Designing a minibinder against a Brevibacillus DNA alkylation repair protein

The site on this DNA alkylation repair protein from Brevibacillus mixes aromatic rings with acidic and basic side chains. A binder must cover the greasy surfaces while compensating any polar groups it cuts off from water.

Target sequence: MLSSLLPFTLLAEREYQYVAMDLLEKRKKQLTPEHLPWIVHWITTKSWWDTVDYLAAHTTGKLFSLYPELIRPNVTAWVQGDDIWLARTAILFQLSYKAKTDQELLFSLIESCAASNQFFIQKAIGWSLREYAKTEPEAVRGFAERTVLSNLSKREALKHLG

Starting binder, a helical design of 65 residues: MTELERAQSMLEFVLMQQEIAEDRIEYIREHGEPNAPENIAVIKRALARLKNWAERLREQIAELQ

Folding the sequences together gives this model.
């Protein structure tokens, strides 16, 4: 069932991808580690950010919550590699984790990418910090103060902290 | 996760994609890039589809409440 949906999400047409994402969202509890190579393939062959963000936050985030042992080997390689969409995924997979966020890991992954001049990396850093600030505002404020972030990342991260 | 919670979660995702699309257009206008008019037009079409998707999700949420 879930495996039969994965090739469908590789279609070029945006409308088919939105339908596939909705179906995948309904079945994401059925994710297993065997799905990770397909998720990585989507991320690296689909450069449009809404597909990547869905795969990062909803699909990868869920898979990693079910199988936490997959996290560190993959996300550390992704931020050190040359694919910006995998690096964006490493920054965003904890987007919905709230209090379950591994703060040390999140901040470490962001630090690995902080010098990037890529819009989608700078925006991912800002978005992830802005979202996490809803749970840990003082940790995010402290991190943003001690870390050299791009103007875009810092402005986004602090947007709702006053 | 309930059907309502899934729809609410998907709406939050779609609204953020709208924000990113709008921020990307503004970034292109401020910094420029090759084929900027064409790229902005593509993003605007995607933004229109995201707005339609958000409206359908709002209707679904209203029916589930």
């Amino acid at each position: 069932m879930l495996s039969s949906l994965l090739p469908f999400t590789l279609l070029a047409e945006r409308e088919y991808q939105y339908v596939a994402m909705d179906l995948l969202e309904k079945r994401k509890k059925q994710l297993t580690p065997e799905h990770l190579p397909w998720i990585v393939h989507w991320i690296t062959t689909k450069s449009w950010w809404d597909t990547v963000d869905y795969l990062a936050a909803h699909t990868t985030g869920k898979l990693f919550s079910l199988y936490p042992e997959l996290i560190r080997p993959n996300v550390t390689a992704w931020v050190q590699g040359d694919d910006i969409w995998l690096a964006r995924t490493a920054i965003l997979f904890q987007l919905s984790y709230k209090a379950k966020t591994d703060q040390e890991l999140l901040f470490s992954l962001i630090e690995s990418c902080a010098a990037s001049n890529q819009f989608f990396i700078q925006k991912a850093i800002g978005w992830s910090l802005r979202e996490y600030a809803k749970t840990e505002p003082e940790a995010v404020r402290g991190f943003a103060e001690r870390t050299v972030l791009s103007n875009l990342s810092k402005r986004e991260a602090l947007k709702h902290l006053g | 996760m309930t059907e309502l919670e899934r729809a609410q979660s998907m709406l939050e995702f779609v609204l953020m994609q709208q924000e990113i699309a709008e921020d990307r257009i503004e970034y292109i206008r401020e910094h420029g890039e090759p084929n900027a008019p064409e790229n902005i037009a593509v993003i605007k079409r995607a933004l229109a589809r995201l707005k339609n998707w958000a409206e359908r999700l709002r209707e679904q949420i209203a029916e589930l409440q």

Every structure and outcome here is computed, and none rests on a binding measurement. Each round edits the incumbent, the best design so far.

1. Problem: Alanine 21, on the binder's first helix, just grazes target Trp49. What does alanine 21 to valine do? Solution: It is predicted to destabilize the complex greatly, and no reliable pose emerges. A branched side chain may be too bulky here, and valine also suits helices less well.

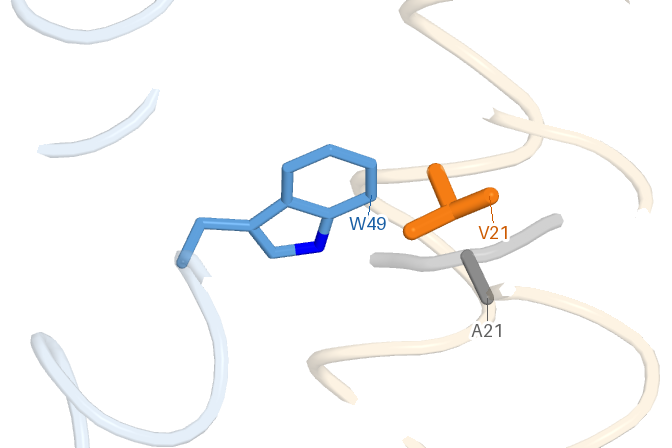
Alanine 21 to valine beside target Trp49, with the old side chain gray, the new one orange and target residues blue. Each close-up shows one of several predicted models, with close polar atoms joined by dashes; the text counts only contacts that most of the models share.

2. Problem: Serine 9, also on the first helix, lightly brushes target His58. How does serine 9 to histidine fare? Solution: The variant is predicted to bind more weakly. Its placement is uncertain, so contacts cannot explain the loss.

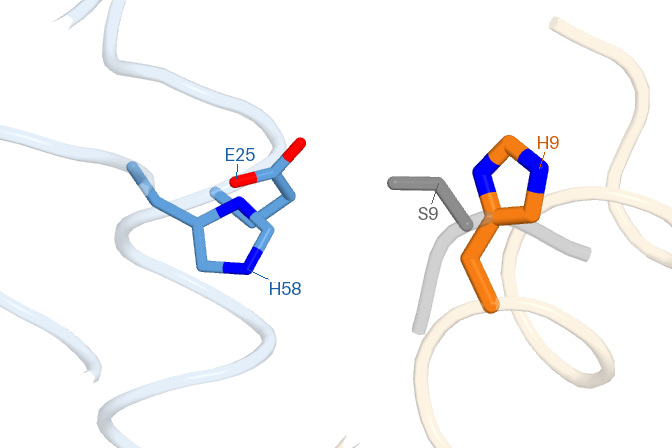
Serine 9 to histidine, with target Glu25 and His58.

3. Problem: Alanine 46, on the binder's second helix, hardly reaches target Trp48. What follows from alanine 46 to phenylalanine? Solution: The edit is predicted to boost binding and is carried forward. The ring lies against target Trp48, Trp49 and Asp50, probably filling space that a methyl leaves open. Elsewhere, binder Glu19 gains a salt bridge to target Lys123, while binder Met10, Phe13 and Trp53 lose some packing.

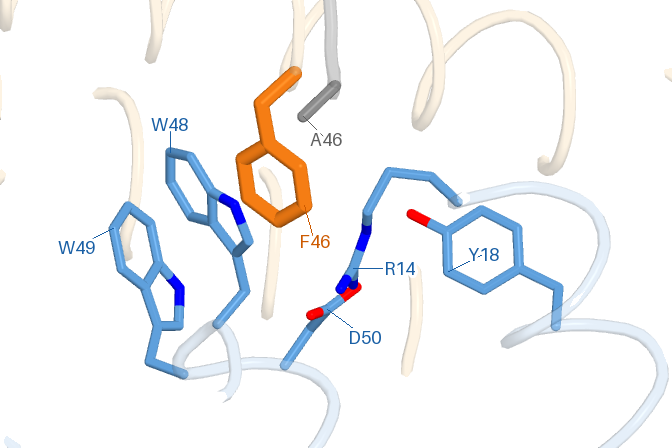
Alanine 46 to phenylalanine, with target Trp48, Trp49 and Asp50.

4. Problem: Tyrosine 27, late in the first helix, rests on target Phe119. What about tyrosine 27 to methionine? Solution: It is predicted to diminish binding. Methionine still meets Phe119, suggesting that a flat ring suits this contact better than a flexible chain.

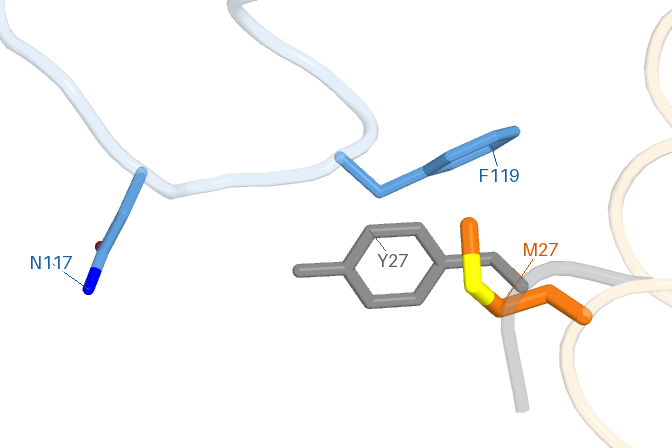
Tyrosine 27 to methionine, with target Asn117 and Phe119.

5. Problem: Binder Phe46 touches target Trp48, Trp49 and Asp50. What does phenylalanine 46 to tyrosine change? Solution: It is predicted to stabilize the complex, giving a new incumbent. Tyrosine keeps the packing and hydrogen-bonds to Trp48 and Asp50, so its hydroxyl likely supplies the gain. Binder Tyr27 also gains a hydrogen bond to the backbone of target Asn117.

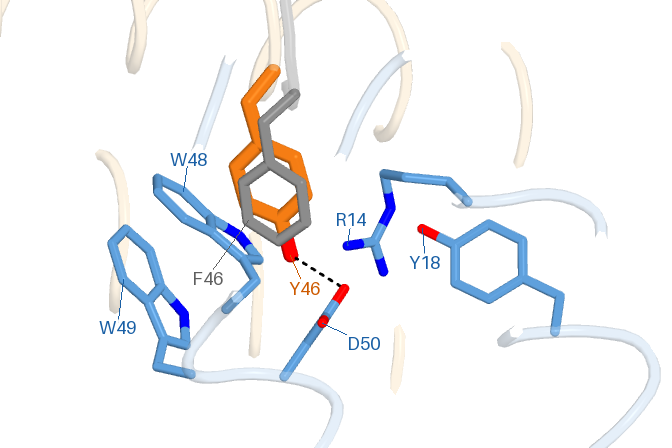
Phenylalanine 46 to tyrosine, with target Trp48, Trp49 and Asp50.

6. Problem: Isoleucine 20, on the first helix, sits among target Trp49, Phe119, Lys123 and Trp127. How does isoleucine 20 to aspartate fare? Solution: The variant is predicted to bind far more weakly and has no dependable pose. Burying a carboxylate among aromatic rings probably costs too much hydration.

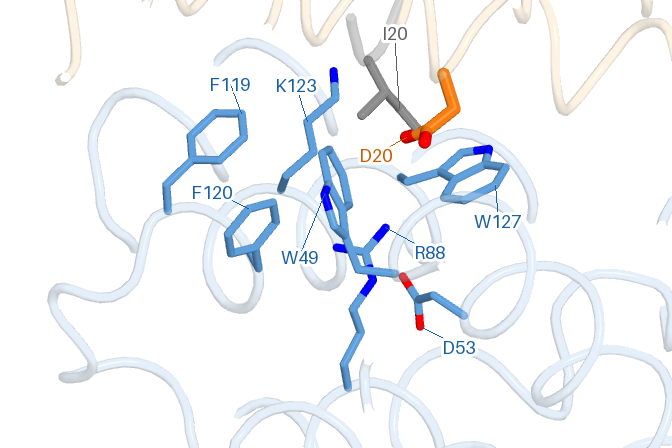
Isoleucine 20 to aspartate, with target Trp49, Phe119, Lys123 and Trp127.

7. Problem: Glutamine 17, a turn earlier, hydrogen-bonds to target Trp49 and Asp53 and touches Asp50. What comes of glutamine 17 to serine? Solution: It is predicted to diminish binding sharply, leaving the pose unresolved. Serine is presumably too short to reach the same partners.

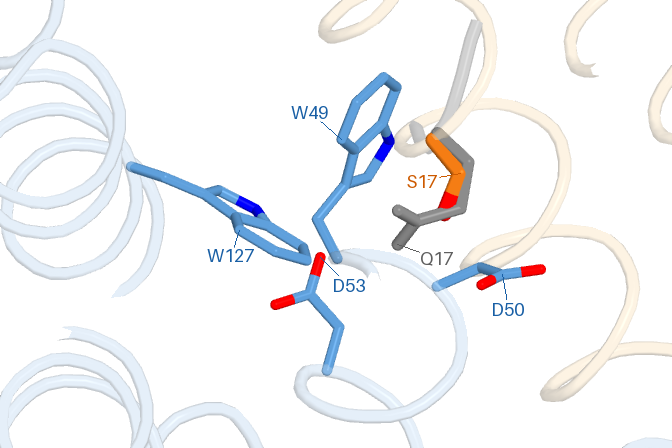
Glutamine 17 to serine, with target Trp49, Asp50 and Asp53.

8. Problem: Aspartate 23, on the first helix, touches target Phe119 and forms a salt bridge with Lys123, close to the like-charged Glu156. What does aspartate 23 to leucine do? Solution: It is predicted to destabilize the complex. Leucine lies against Phe119 and Lys123, but that apparently fails to repay the lost charge pair.

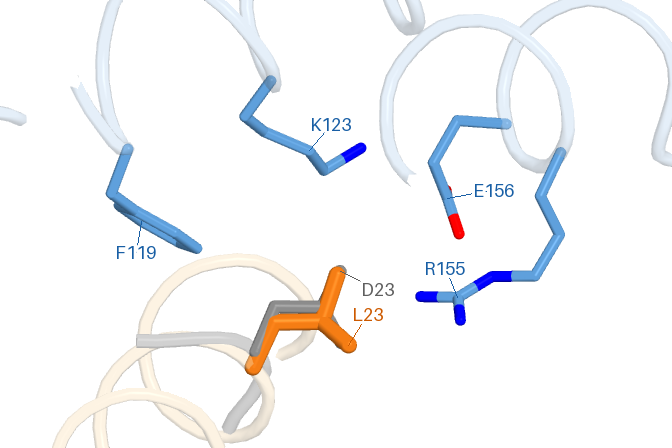
Aspartate 23 to leucine, with target Phe119, Lys123 and Glu156.

9. Problem: Phenylalanine 13, on the first helix, covers target Asp50, Asp53 and Tyr54. What about phenylalanine 13 to asparagine? Solution: Weaker binding is predicted. Asparagine makes no lasting contact with the target, probably because it lacks the ring's reach and breadth.

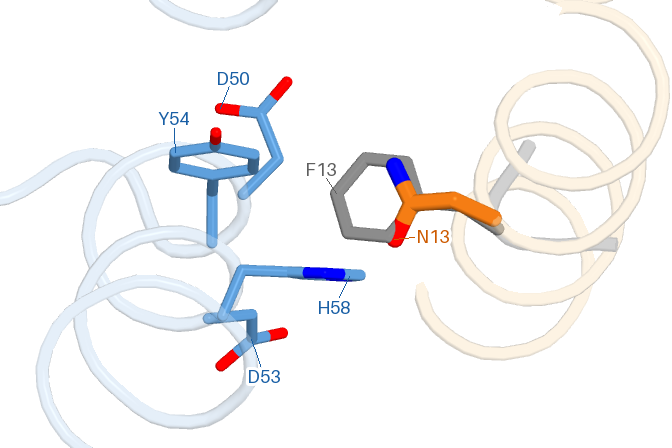
Phenylalanine 13 to asparagine, with target Asp50, Asp53 and Tyr54.

10. Problem: Glutamate 19, on the first helix, forms salt bridges with target Lys123 and Arg130, near Glu156. How does glutamate 19 to tyrosine fare? Solution: It is predicted to diminish binding. Tyrosine touches target Lys123 and Glu156 and hydrogen-bonds to Glu156 and Lys159, while binder Asp23 adds packing against Lys123. These contacts seem worth less than the salt bridges.

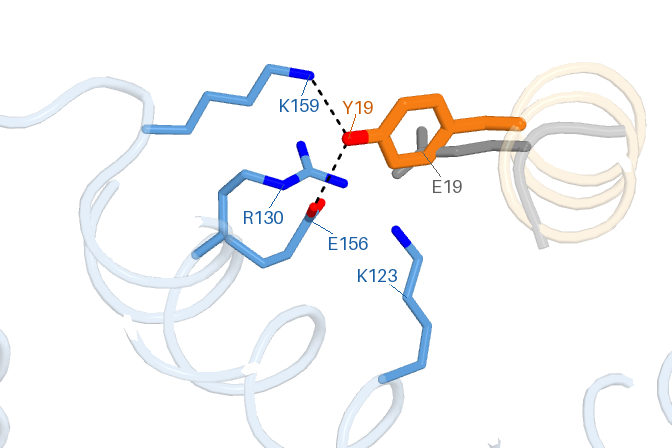
Glutamate 19 to tyrosine, with target Lys123, Arg130, Glu156 and Lys159.

11. Problem: Glutamate 38, on the second helix, has no consistent target partner. What follows from glutamate 38 to arginine? Solution: Predicted binding is essentially unchanged, and the incumbent stays. Arginine finds no partner either, which may be why the charge reversal is tolerated.

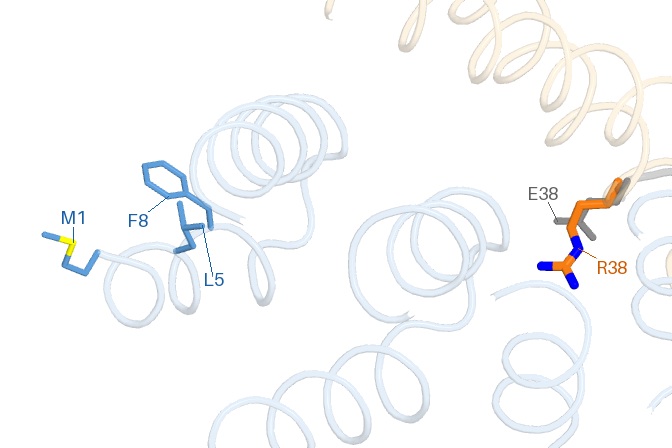
Glutamate 38 to arginine, with target Met1, Leu5 and Phe8.

12. Problem: Binder Asp23 meets target Phe119 and Lys123, with Glu156 nearby. What does aspartate 23 to arginine do? Solution: It is predicted to destabilize the complex severely, with no trustworthy pose. A long cation may crowd the site and repel Lys123, outweighing any attraction to Glu156.

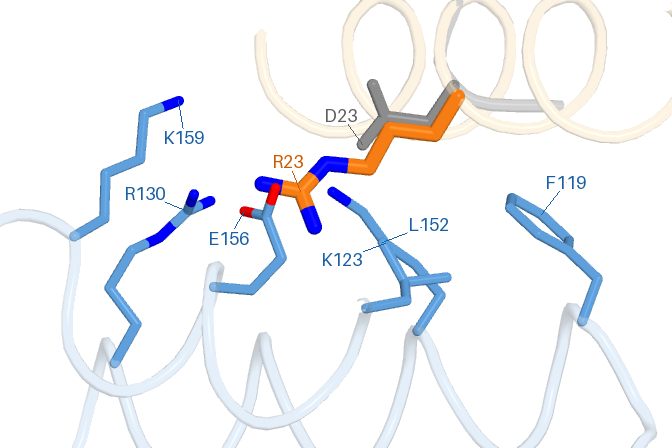
Aspartate 23 to arginine, overlaid on the earlier design's pose, with target Phe119, Lys123 and Glu156.

13. Problem: Asparagine 35, in the binder's loop, makes no persistent target contact. What about asparagine 35 to glutamate? Solution: The variant is predicted to bind about equally well and is not kept. Glutamate also stays unengaged, presumably facing water.

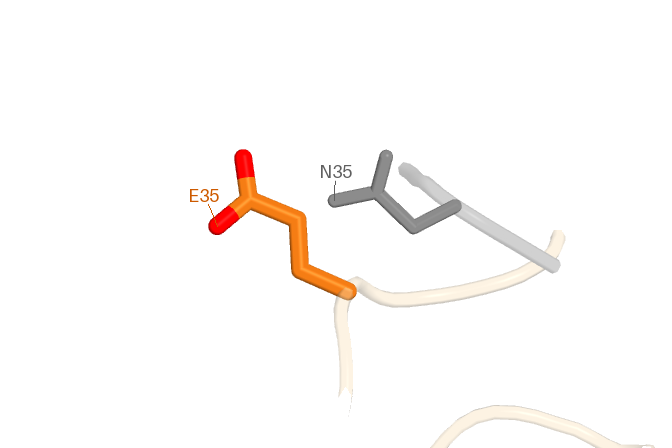
Asparagine 35 to glutamate, with the old binder overlaid on the new pose and no target residue near enough to draw.

14. Problem: Binder Ile20 contacts target Trp49, Phe119, Lys123 and Trp127. What comes of isoleucine 20 to phenylalanine? Solution: It is predicted to diminish binding greatly. The ring adds target Arg88 and Phe120 but loses Trp127. Binder Glu19 loses its salt bridge to Lys123, and binder Tyr27 its hydrogen bond to target Asn117, suggesting that the extra bulk shifts the helix.

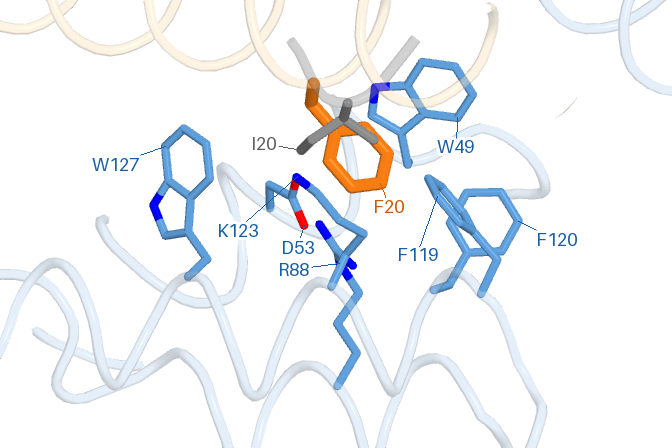
Isoleucine 20 to phenylalanine, with target Trp49, Arg88, Phe119, Phe120, Lys123 and Trp127.

15. Problem: Arginine 49, on the binder's second helix, forms a salt bridge with target Glu15. How does arginine 49 to tyrosine fare? Solution: The complex is predicted to be about as stable, so arginine stays. Tyrosine leans on target Tyr18, apparently an even trade for the salt bridge.

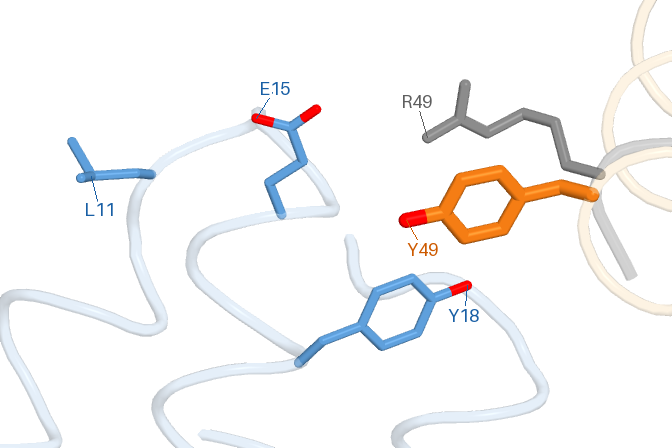
Arginine 49 to tyrosine, with target Leu11, Glu15 and Tyr18.

16. Problem: Binder Asp23 pairs with target Lys123 beside the ring of Phe119. What follows from aspartate 23 to tyrosine? Solution: The variant is predicted to bind much more weakly and cannot be placed with confidence. Losing the charge while adding bulk may explain why it fares worse than leucine.

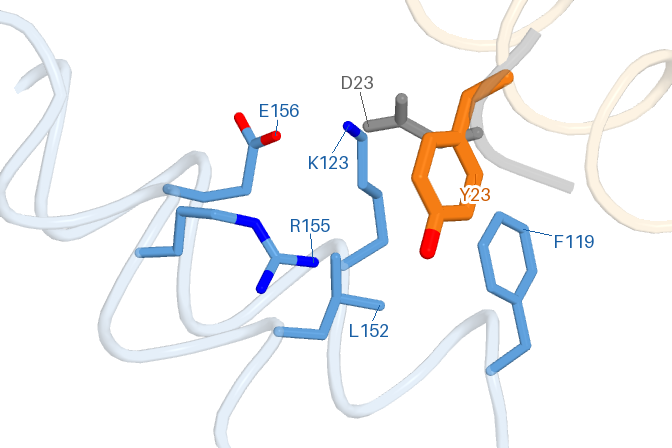
Aspartate 23 to tyrosine, with target Phe119, Lys123 and Glu156.

17. Problem: Binder Arg49 pairs with target Glu15. What does arginine 49 to tryptophan do? Solution: The variant is predicted to bind more tightly and becomes the incumbent. The indole spreads over target Leu11, Arg14, Glu15 and Tyr18, plausibly covering surface that tyrosine cannot. Binder Met10 and Phe13 also gain packing against target Tyr18, and binder Glu19 against target Lys123.

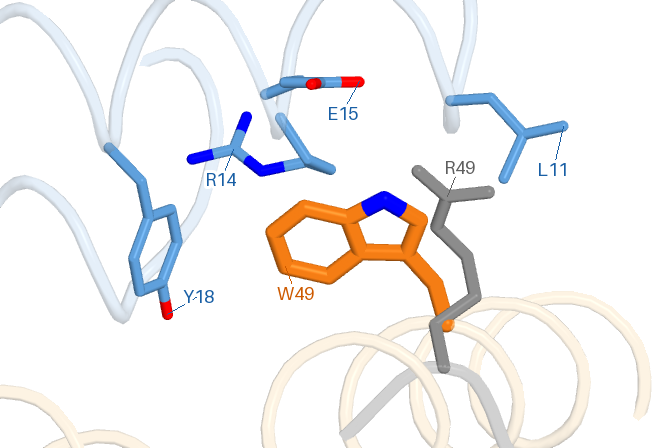
Arginine 49 to tryptophan, with target Leu11, Arg14, Glu15 and Tyr18.

The best design overall differs from the start by alanine 46 to tyrosine and arginine 49 to tryptophan. It is predicted to bind far more tightly than the start, with a confidently modelled interface.

Final sequence: MTELERAQSMLEFVLMQQEIAEDRIEYIREHGEPNAPENIAVIKRYLAWLKNWAERLREQIAELQ

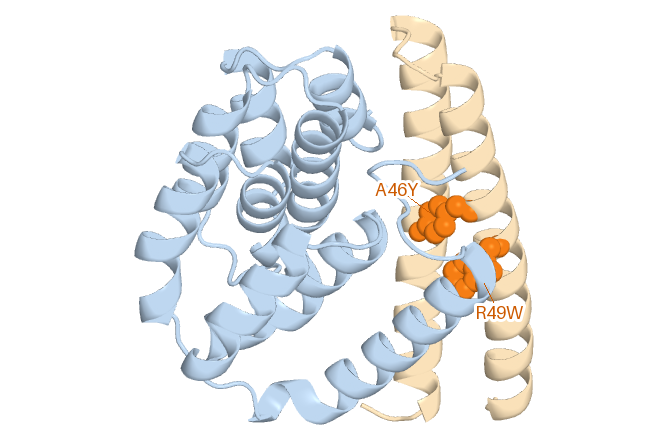
The final complex, with the target pale blue, the binder pale orange and side chains that differ from the start as orange spheres.

The predictions favor a first helix that combines fitted packing with polar partners. Binder Ile20 offers a medium aliphatic side chain to target Trp49, Phe119 and Trp127, while binder Gln17 reaches target Trp49 and Asp53 with its amide. Rings at binder positions 13 and 27 meet target Tyr54 and Phe119, respectively. Acids at 19 and 23 pair with target Lys123, and the one at 19 also with Arg130.

On the second helix, they favor large aromatics: tyrosine at 46, which in the final model covers target Trp48 and Trp49 and hydrogen-bonds to Asp50, and tryptophan at 49, along the target helix from Leu11 to Tyr18. Binder positions 35 and 38 appear indifferent to the edits tried. The predictions argue against valine at 21, histidine at 9, an acid or a ring at 20, a short side chain at 17, and giving up the rings at 13 and 27 or the acids at 19 and 23.